Mutating a nanobody against a bacterial ParE-like toxin

The target was a bacterial type II toxin-antitoxin protein containing a ParE-like toxin domain.

Target sequence: MRLLETAKFQRLRKRLKDRQEHDALKEAVLRILEDPSAGKKLKGEFKDLLSYRFQVRGRARRLIYKRDGDTITLLSFGPRQGVYK

Starting nanobody, numbered sequentially like the target rather than by an antibody scheme: QVQLQESGGGLVQPGGSLRLSCAASGRTDEDALNSWFRQAPGKEREFVATARFSRNRTFYADSVQGRFTVSRDNAKNTVYLQMNSLKPEDTAVYYCAIVYLSDYGVEYDYWGQGTQVTVSS

In silico complex, binder last:
């Protein structure tokens, strides 16, 4: 399994200062790696992308990624609004 | 650093069983993801199974569900893939891998050299 980050994902991850949000993101990434069926395929203009729902202190977050063979590319995360930009 | 070595492959008849081993040398993180993949000639490498032993979670590809089992030695440096009810379609080179994340970002997996499993009459 190969795991890649986009420049956007890396910037978003590095801006996290909250330990709980950092730990929740790490757990979400591990979940999509361990379970090929974890994410939901998106539709429309994002049809090649997957979304995995997770929570931080009860607040919903999405992890946006793609899976190509043995490679997973992490694209974005955050609240549902704006996460696709 | 971690080095991985697979073993236990061989030639077996359909319906037979094999147990593959993945021995790790070096120190691994407690919250690592242990994985098995396989690659048949002319095909892309495909997922077989994962285990996150710290959380007691395992996942299997549909094609092996109910026939293959991932487990770990009590010494925790060896992961096993028990393969039962083997079929010719299971013929492949089998790889183990370990993936983990650190505070500094995404860490890469470590891969073994592979072990050949051949299921044939």
């Amino acid at each position: 399994m190969r795991l890649l980050e986009t420049a956007k994902f890396q910037r978003l991850r590095k801006r996290l200062k909250d330990r709980q949000e950092h730990d929740a993101l790490k757990e979400a990434v591990l979940r999509i790696l361990e379970d090929p069926s974890a994410g939901k395929k998106l539709k429309g203009e994002f049809k090649d992308l997957l979304s995995y729902r997770f929570q931080v202190r009860g607040r919903a977050r999405r992890l946006i990624y793609k899976r190509d063979g043995d490679t997973i590319t992490l694209l974005s995360f955050g609240p549902r609004q704006g996460v696709y930009k | 650093q971690v080095q991985l070595q697979e073993s236990g492959g061989g030639l077996v008849q359909p319906g037979g069983s094999l147990r593959l081993s993945c021995a790790a040398s070096g120190r691994t993180d407690e919250d690592a993801l242990n994985s098995w993949f396989r690659q048949a000639p002319g095909k892309e490498r495909e997922f077989v199974a994962t285990a996150r032993f710290s959380r007691n979670r395992t996942f299997y590809a549909d094609s092996v569900q109910g026939r293959f089992t991932v487990s770990r030695d009590n010494a925790k440096n060896t992961v096993y893939l028990q393969m039962n009810s083997l079929k010719p379609e299971d013929t492949a080179v089998y790889y183990c891998a370990i993936v983990y994340l650190s505070d500094y970002g995404v860490e890469y997996d470590y891969w073994g050299q592979g072990t050949q499993v051949t299921v044939s009459s």

All structures and binding effects described here were computed, not measured.

Variant 1. For R57N, the predicted outcome was a loss of affinity. In the starting nanobody, R57 in CDR2 formed salt bridges with target E27 and E34 and lay against target R31, despite their shared positive charge. Asparagine is shorter and neutral, so it cannot make salt bridges, and losing them may have mattered in this background. The variant could not be placed reliably on the target, however, so the contacts of N57 remained unknown. The starting sequence stayed as the working design.

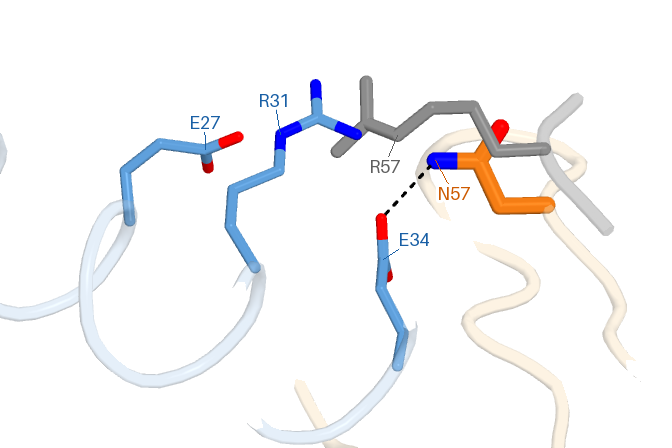
R57N with target E27, R31 and E34, with the old side chain in gray, the new one in orange and target residues in blue. Only one of the repeated predictions is pictured each time, with dashes for its possible hydrogen bonds; the discussion ignores those that don't recur across predictions.

Variant 2. One would expect R57S+V106L to bind more weakly than the working design. Serine removed the charge that binder R57 offered to target E27 and E34, while leucine enlarged binder V106, a CDR3 residue resting against target L3. Again no dependable model of the complex emerged. Lost charge pairing and crowding near target L3 were both plausible causes, and this pair alone could not distinguish them. Neither mutation was kept.

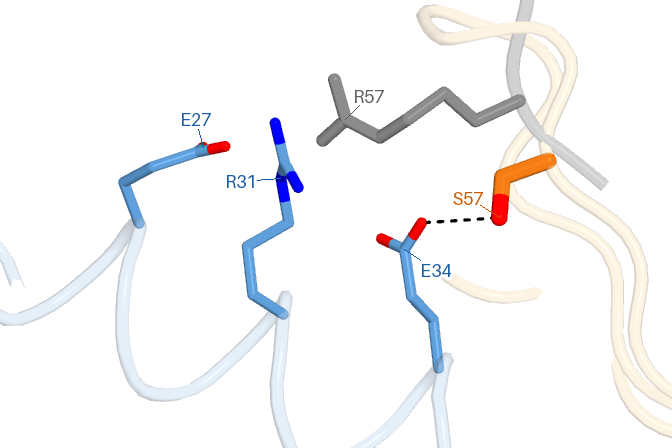
R57S with target E27, R31 and E34.

Variant 3. T50E+R55G was predicted to be a much weaker binder than the working design. Binder T50, in CDR2, had nestled against target E34 and hydrogen-bonded to its backbone, whereas binder R55 only grazed target E27. Glutamate at position 50 would bring a longer, negative side chain beside target E34 and D35, and glycine at 55 would remove a positive charge near the same acidic patch. Either could have hurt, and the variant's binding position was too uncertain to show which. Both were dropped.

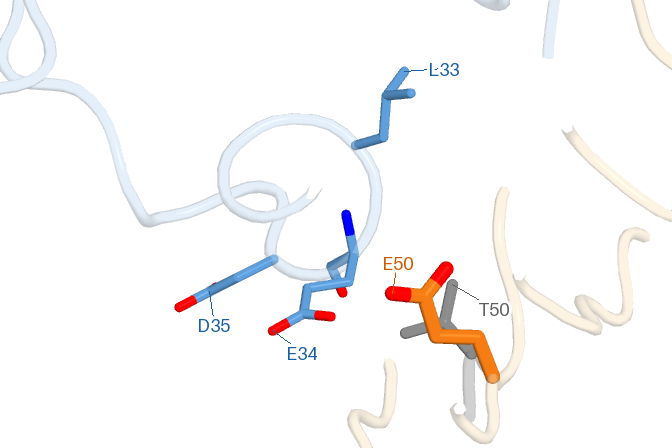
T50E, with the variant overlaid on the earlier design's pose, beside target L33, E34 and D35.

Variant 4. T28V seemed, by prediction, to leave affinity intact. Neither threonine nor valine at this CDR1 position made a lasting contact with the target, so exchanging a hydroxyl for a methyl group probably had little to act on. Elsewhere, binder D103 came close to the similarly charged target D23, with no evident net cost. The working design kept T28.

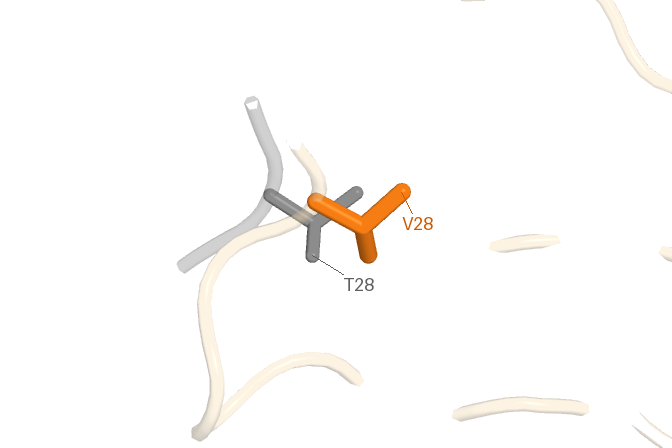
T28V, with no target residue near enough to be drawn.

Variant 5. In a phrase, the prediction for L33V+Y104S was far better. In CDR1, binder V33 lay against target L33 and E34, just as the larger leucine had. In CDR3, Y104 had only brushed target R13, whereas S104 made a backbone hydrogen bond with it. Other binder residues gained contacts too: F37 with target D70, and R52 and R57 with target E34. The smaller side chains may have let the nanobody settle closer, although the benefit could not be assigned to either mutation alone. Both entered the working design.

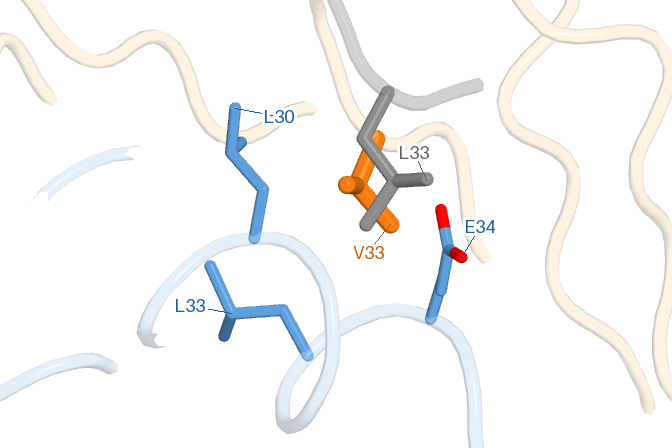
L33V with target L30, L33 and E34.

Variant 6. The binder with R57Q+F59N was predicted to fall far short of the working design. Glutamine removed the charge with which binder R57 paired with target E27 and E34. Asparagine replaced the ring of binder F59, also in CDR2, which had covered target E34, D35 and P36. A small polar group is a poor substitute for a broad aromatic face, but with simultaneous mutations and no trustworthy bound structure, that explanation remained tentative. The pair was discarded.

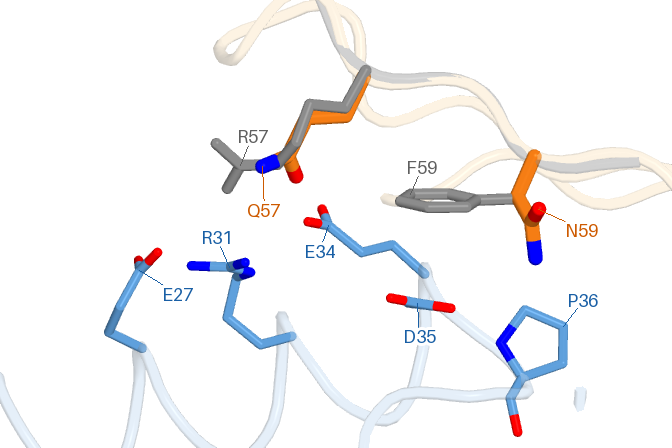
R57Q+F59N, with the variant overlaid on the earlier design's pose, beside target E27, R31, E34, D35 and P36.

Variant 7. For D103P, the computed outcome was essentially no change in affinity. Binder D103, in CDR3, had formed a salt bridge with target R19 while sitting near the negative target D23. Proline made no persistent contact. It removed an attraction and a repulsion together, and these may have roughly cancelled, which is why a salt bridge should be judged alongside its neighbors. D103 was retained.

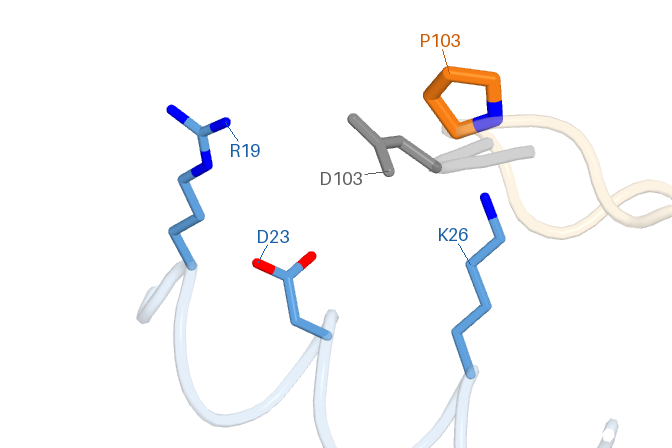
D103P with target R19, D23 and K26.

Variant 8. One would expect N56G to bind about as tightly as the working design. Although position 56 lies in CDR2 next to binder R57, neither asparagine nor glycine engaged the target consistently. The loop apparently tolerated the extra flexibility of glycine without gaining from it, and N56 stayed.

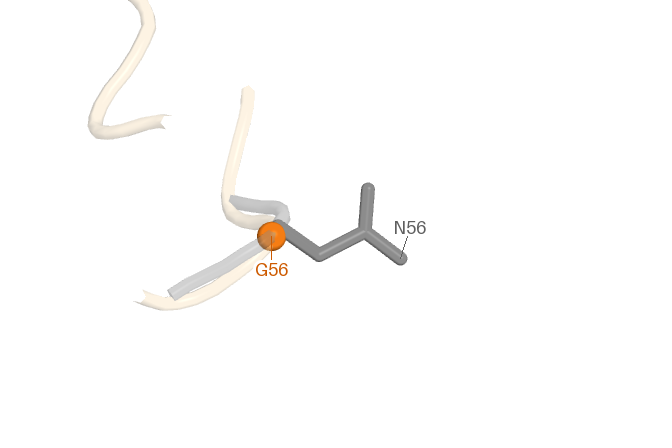
N56G, with no target residue near enough to be drawn.

Variant 9. R57S, built alone on the working design, was predicted to be neither stronger nor weaker. The arginine's salt bridges with target E27 and E34 disappeared, but S57 hydrogen-bonded to E34. Meanwhile binder R55 took up a similar role to the old arginine, lying against target R31 and forming a salt bridge with E34. That substitution by a neighbor probably cushioned the change. The result did not prove that V106L caused the loss in variant 2, because the background now included L33V+Y104S. R57 was kept.

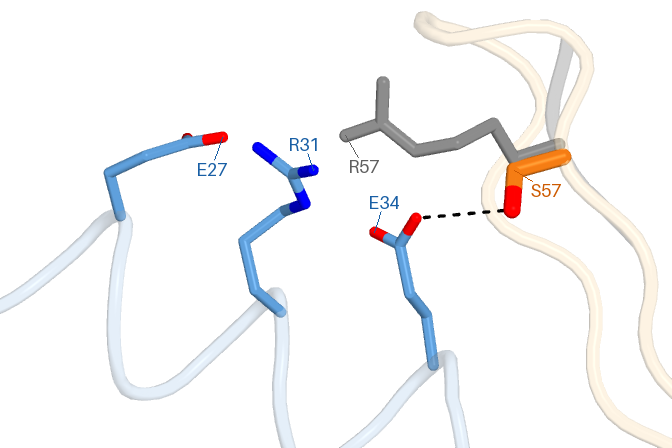
R57S with target E27, R31 and E34.

Variant 10. F59S appeared in the predictions to diminish affinity greatly. Where the binder's phenylalanine had lain across target E34, D35 and P36, serine made only glancing contact. As a single mutation, this pointed directly to position 59 and suggested that the ring's broad surface mattered. Aromatic rings sit well against proline and against the carbon portions of acidic side chains. Loss of the ring could also have accounted for much of the decline in variant 6. F59 remained.

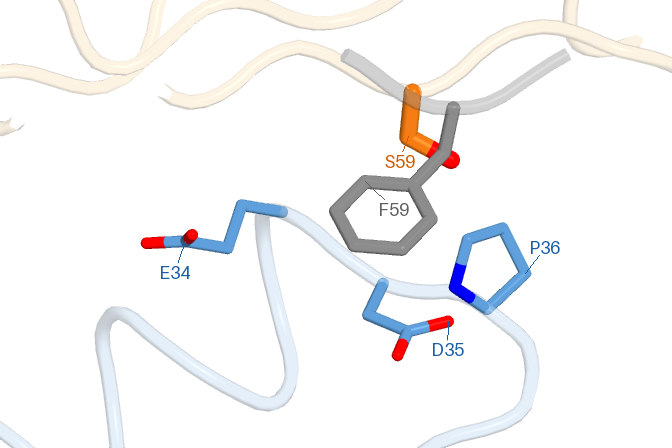
F59S with target E34, D35 and P36.

Variant 11. In a word, the prediction for F59Y+S104E was neutral. Binder Y59 preserved the contacts with target E34, D35 and P36 and added a hydrogen bond to E34. Binder E104 kept the backbone hydrogen bond with target R13, but no salt bridge appeared despite their opposite charges. The pair fitted the idea that position 59 needed a ring while position 104 could accept different side chains. The added hydrogen bond came with no clear net gain, and neither mutation was adopted.

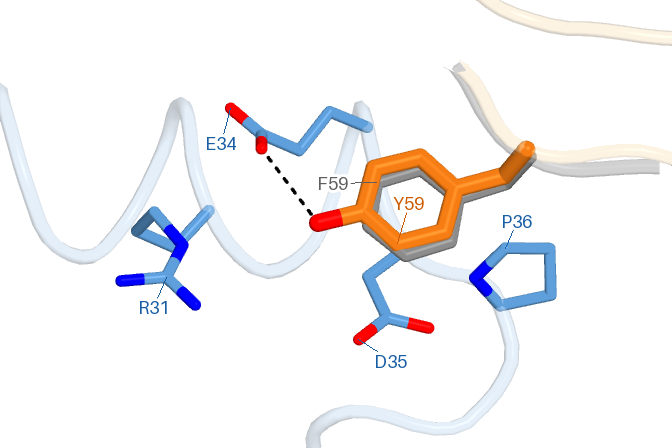
F59Y with target R31, E34, D35 and P36.

Variant 12. The binder with L101R was predicted to underperform the working design. In CDR3, L101 had fitted against target K26, V29 and L30, a helical surface with room for a nonpolar side chain. Arginine kept only the contact with K26, itself a positive residue. Binder V33 gained contact with target L30 and binder D109 hydrogen-bonded to the backbone of target L3, while binder R57 no longer rested against target E34. These shifts apparently did not make up for the lost hydrophobic fit, and L101 was kept.

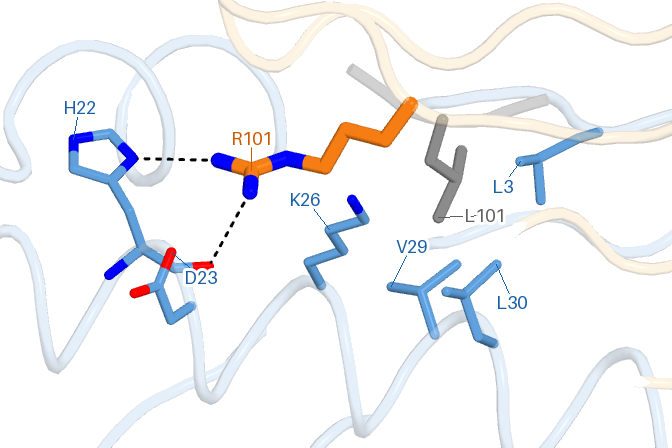
L101R with target L3, H22, D23, K26, V29 and L30.

Variant 13. For D103P+Y108S, the predicted outcome was no appreciable change in affinity. Binder P103 again gave up both the salt bridge with target R19 and the proximity to target D23. Nearby in CDR3, serine lost the contact that Y108 had made with target L3. Since D103P alone had been neutral, that tyrosine contact probably contributed little. The working design was unchanged.

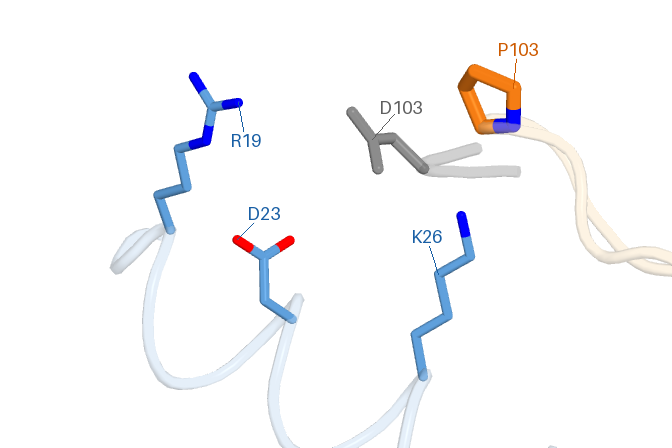
D103P with target R19, D23 and K26.

Variant 14. One would expect D31Y+L101Q to bind far more weakly than the working design. Binder D31, in CDR1, had touched target L30 and sat near the like-charged target E27. Tyrosine removed that charge but added considerable bulk, while glutamine put a polar group where binder L101 had met target K26, V29 and L30. The result agreed with a preference for a nonpolar residue at 101. Still, the complex could not be modelled with confidence, and D31Y may have shared the responsibility. Neither mutation went forward.

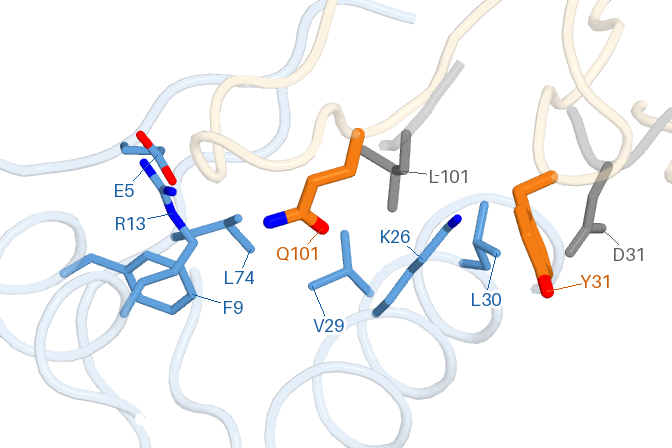
D31Y+L101Q, with the variant overlaid on the earlier design's pose, beside target E5, F9, R13, K26, V29, L30 and L74.

Variant 15. E107G was predicted to be a much stronger binder than the working design. Binder E107, in CDR3, had made no sustained target contact, and glycine only skimmed target L3, so direct contacts did not explain the gain. The new interactions lay elsewhere in the loop: binder D103 and S104 made backbone hydrogen bonds with target H22, and binder D109 hydrogen-bonded to the backbone of target L3. Glycine allows backbone angles that other residues disfavor, and it may have let CDR3 fit the target more closely. Removing the negative charge could also have helped. E107G joined the working design.

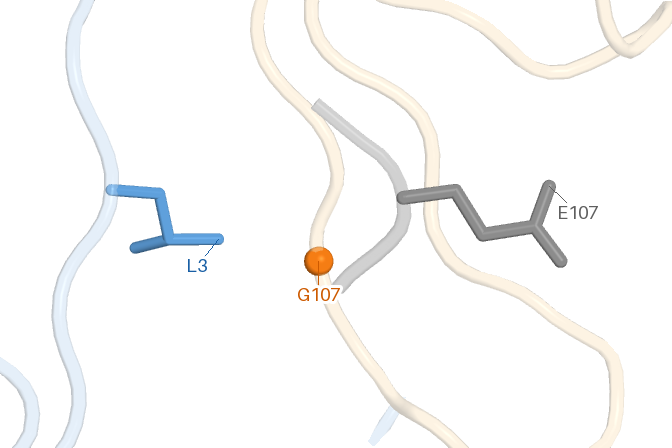
E107G, with the old binder overlaid on the new pose, beside target L3.

Variant 16. R57S+Y108S seemed to leave predicted affinity intact. In the updated working design, binder R57 lay against target R31 and formed a salt bridge with target E34, and serine replaced these contacts with a hydrogen bond to E34. Position 108 had no stable contact before or after. Binder D103 lost its backbone hydrogen bond with target H22 without an evident penalty. The result echoed variants 9 and 13, and neither mutation was kept.

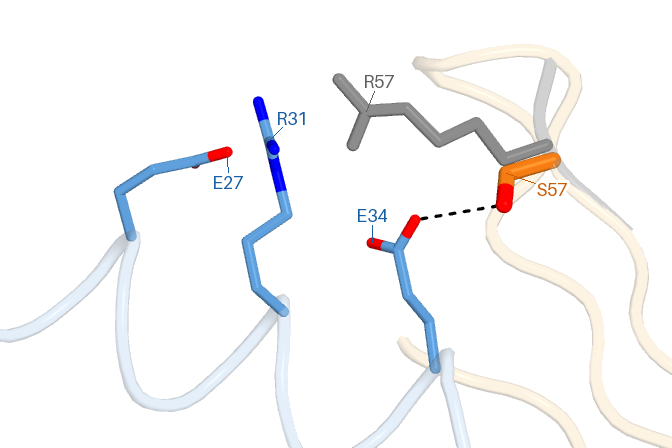
R57S with target E27, R31 and E34.

The best design overall was variant 15, carrying L33V+Y104S+E107G. It was predicted to bind far better than the starting nanobody, with a confidently modelled interface.

Final sequence: QVQLQESGGGLVQPGGSLRLSCAASGRTDEDAVNSWFRQAPGKEREFVATARFSRNRTFYADSVQGRFTVSRDNAKNTVYLQMNSLKPEDTAVYYCAIVYLSDSGVGYDYWGQGTQVTVSS

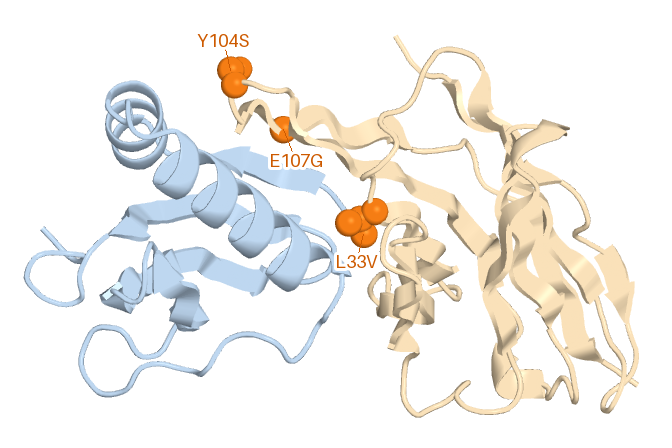
The whole final complex, with the target in pale blue, the binder in pale orange and side chains that differ from the start as orange spheres.

For this target, the predictions favored an aromatic ring at binder position 59, over target E34, D35 and P36, and a nonpolar side chain such as leucine at 101, against target K26, V29 and L30. Binder V33 and T50 fitted against target E34, with V33 also touching target L33, and binder R52 supplied positive charge to target E27 and E34. Position 57 could be arginine or, in the improved backgrounds, serine. In CDR3, the predictions favored glycine at 107 and accepted serine or glutamate at 104, with backbone hydrogen bonds linking the loop to target R13, H22 and L3.

Other modelled contacts were never tested by mutation. These included binder F37 and W111 against target M1 and D70, binder F47 against target P36, binder V99 against target M1, L3 and L33, and the salt bridge from binder R45 to target D70. The predictions argued against small polar residues at 59 and arginine at 101. Less certainly, they disfavored asparagine at 57, tried only in the starting background, and glutamine at 101 and glutamate at 50, each tried only alongside another mutation.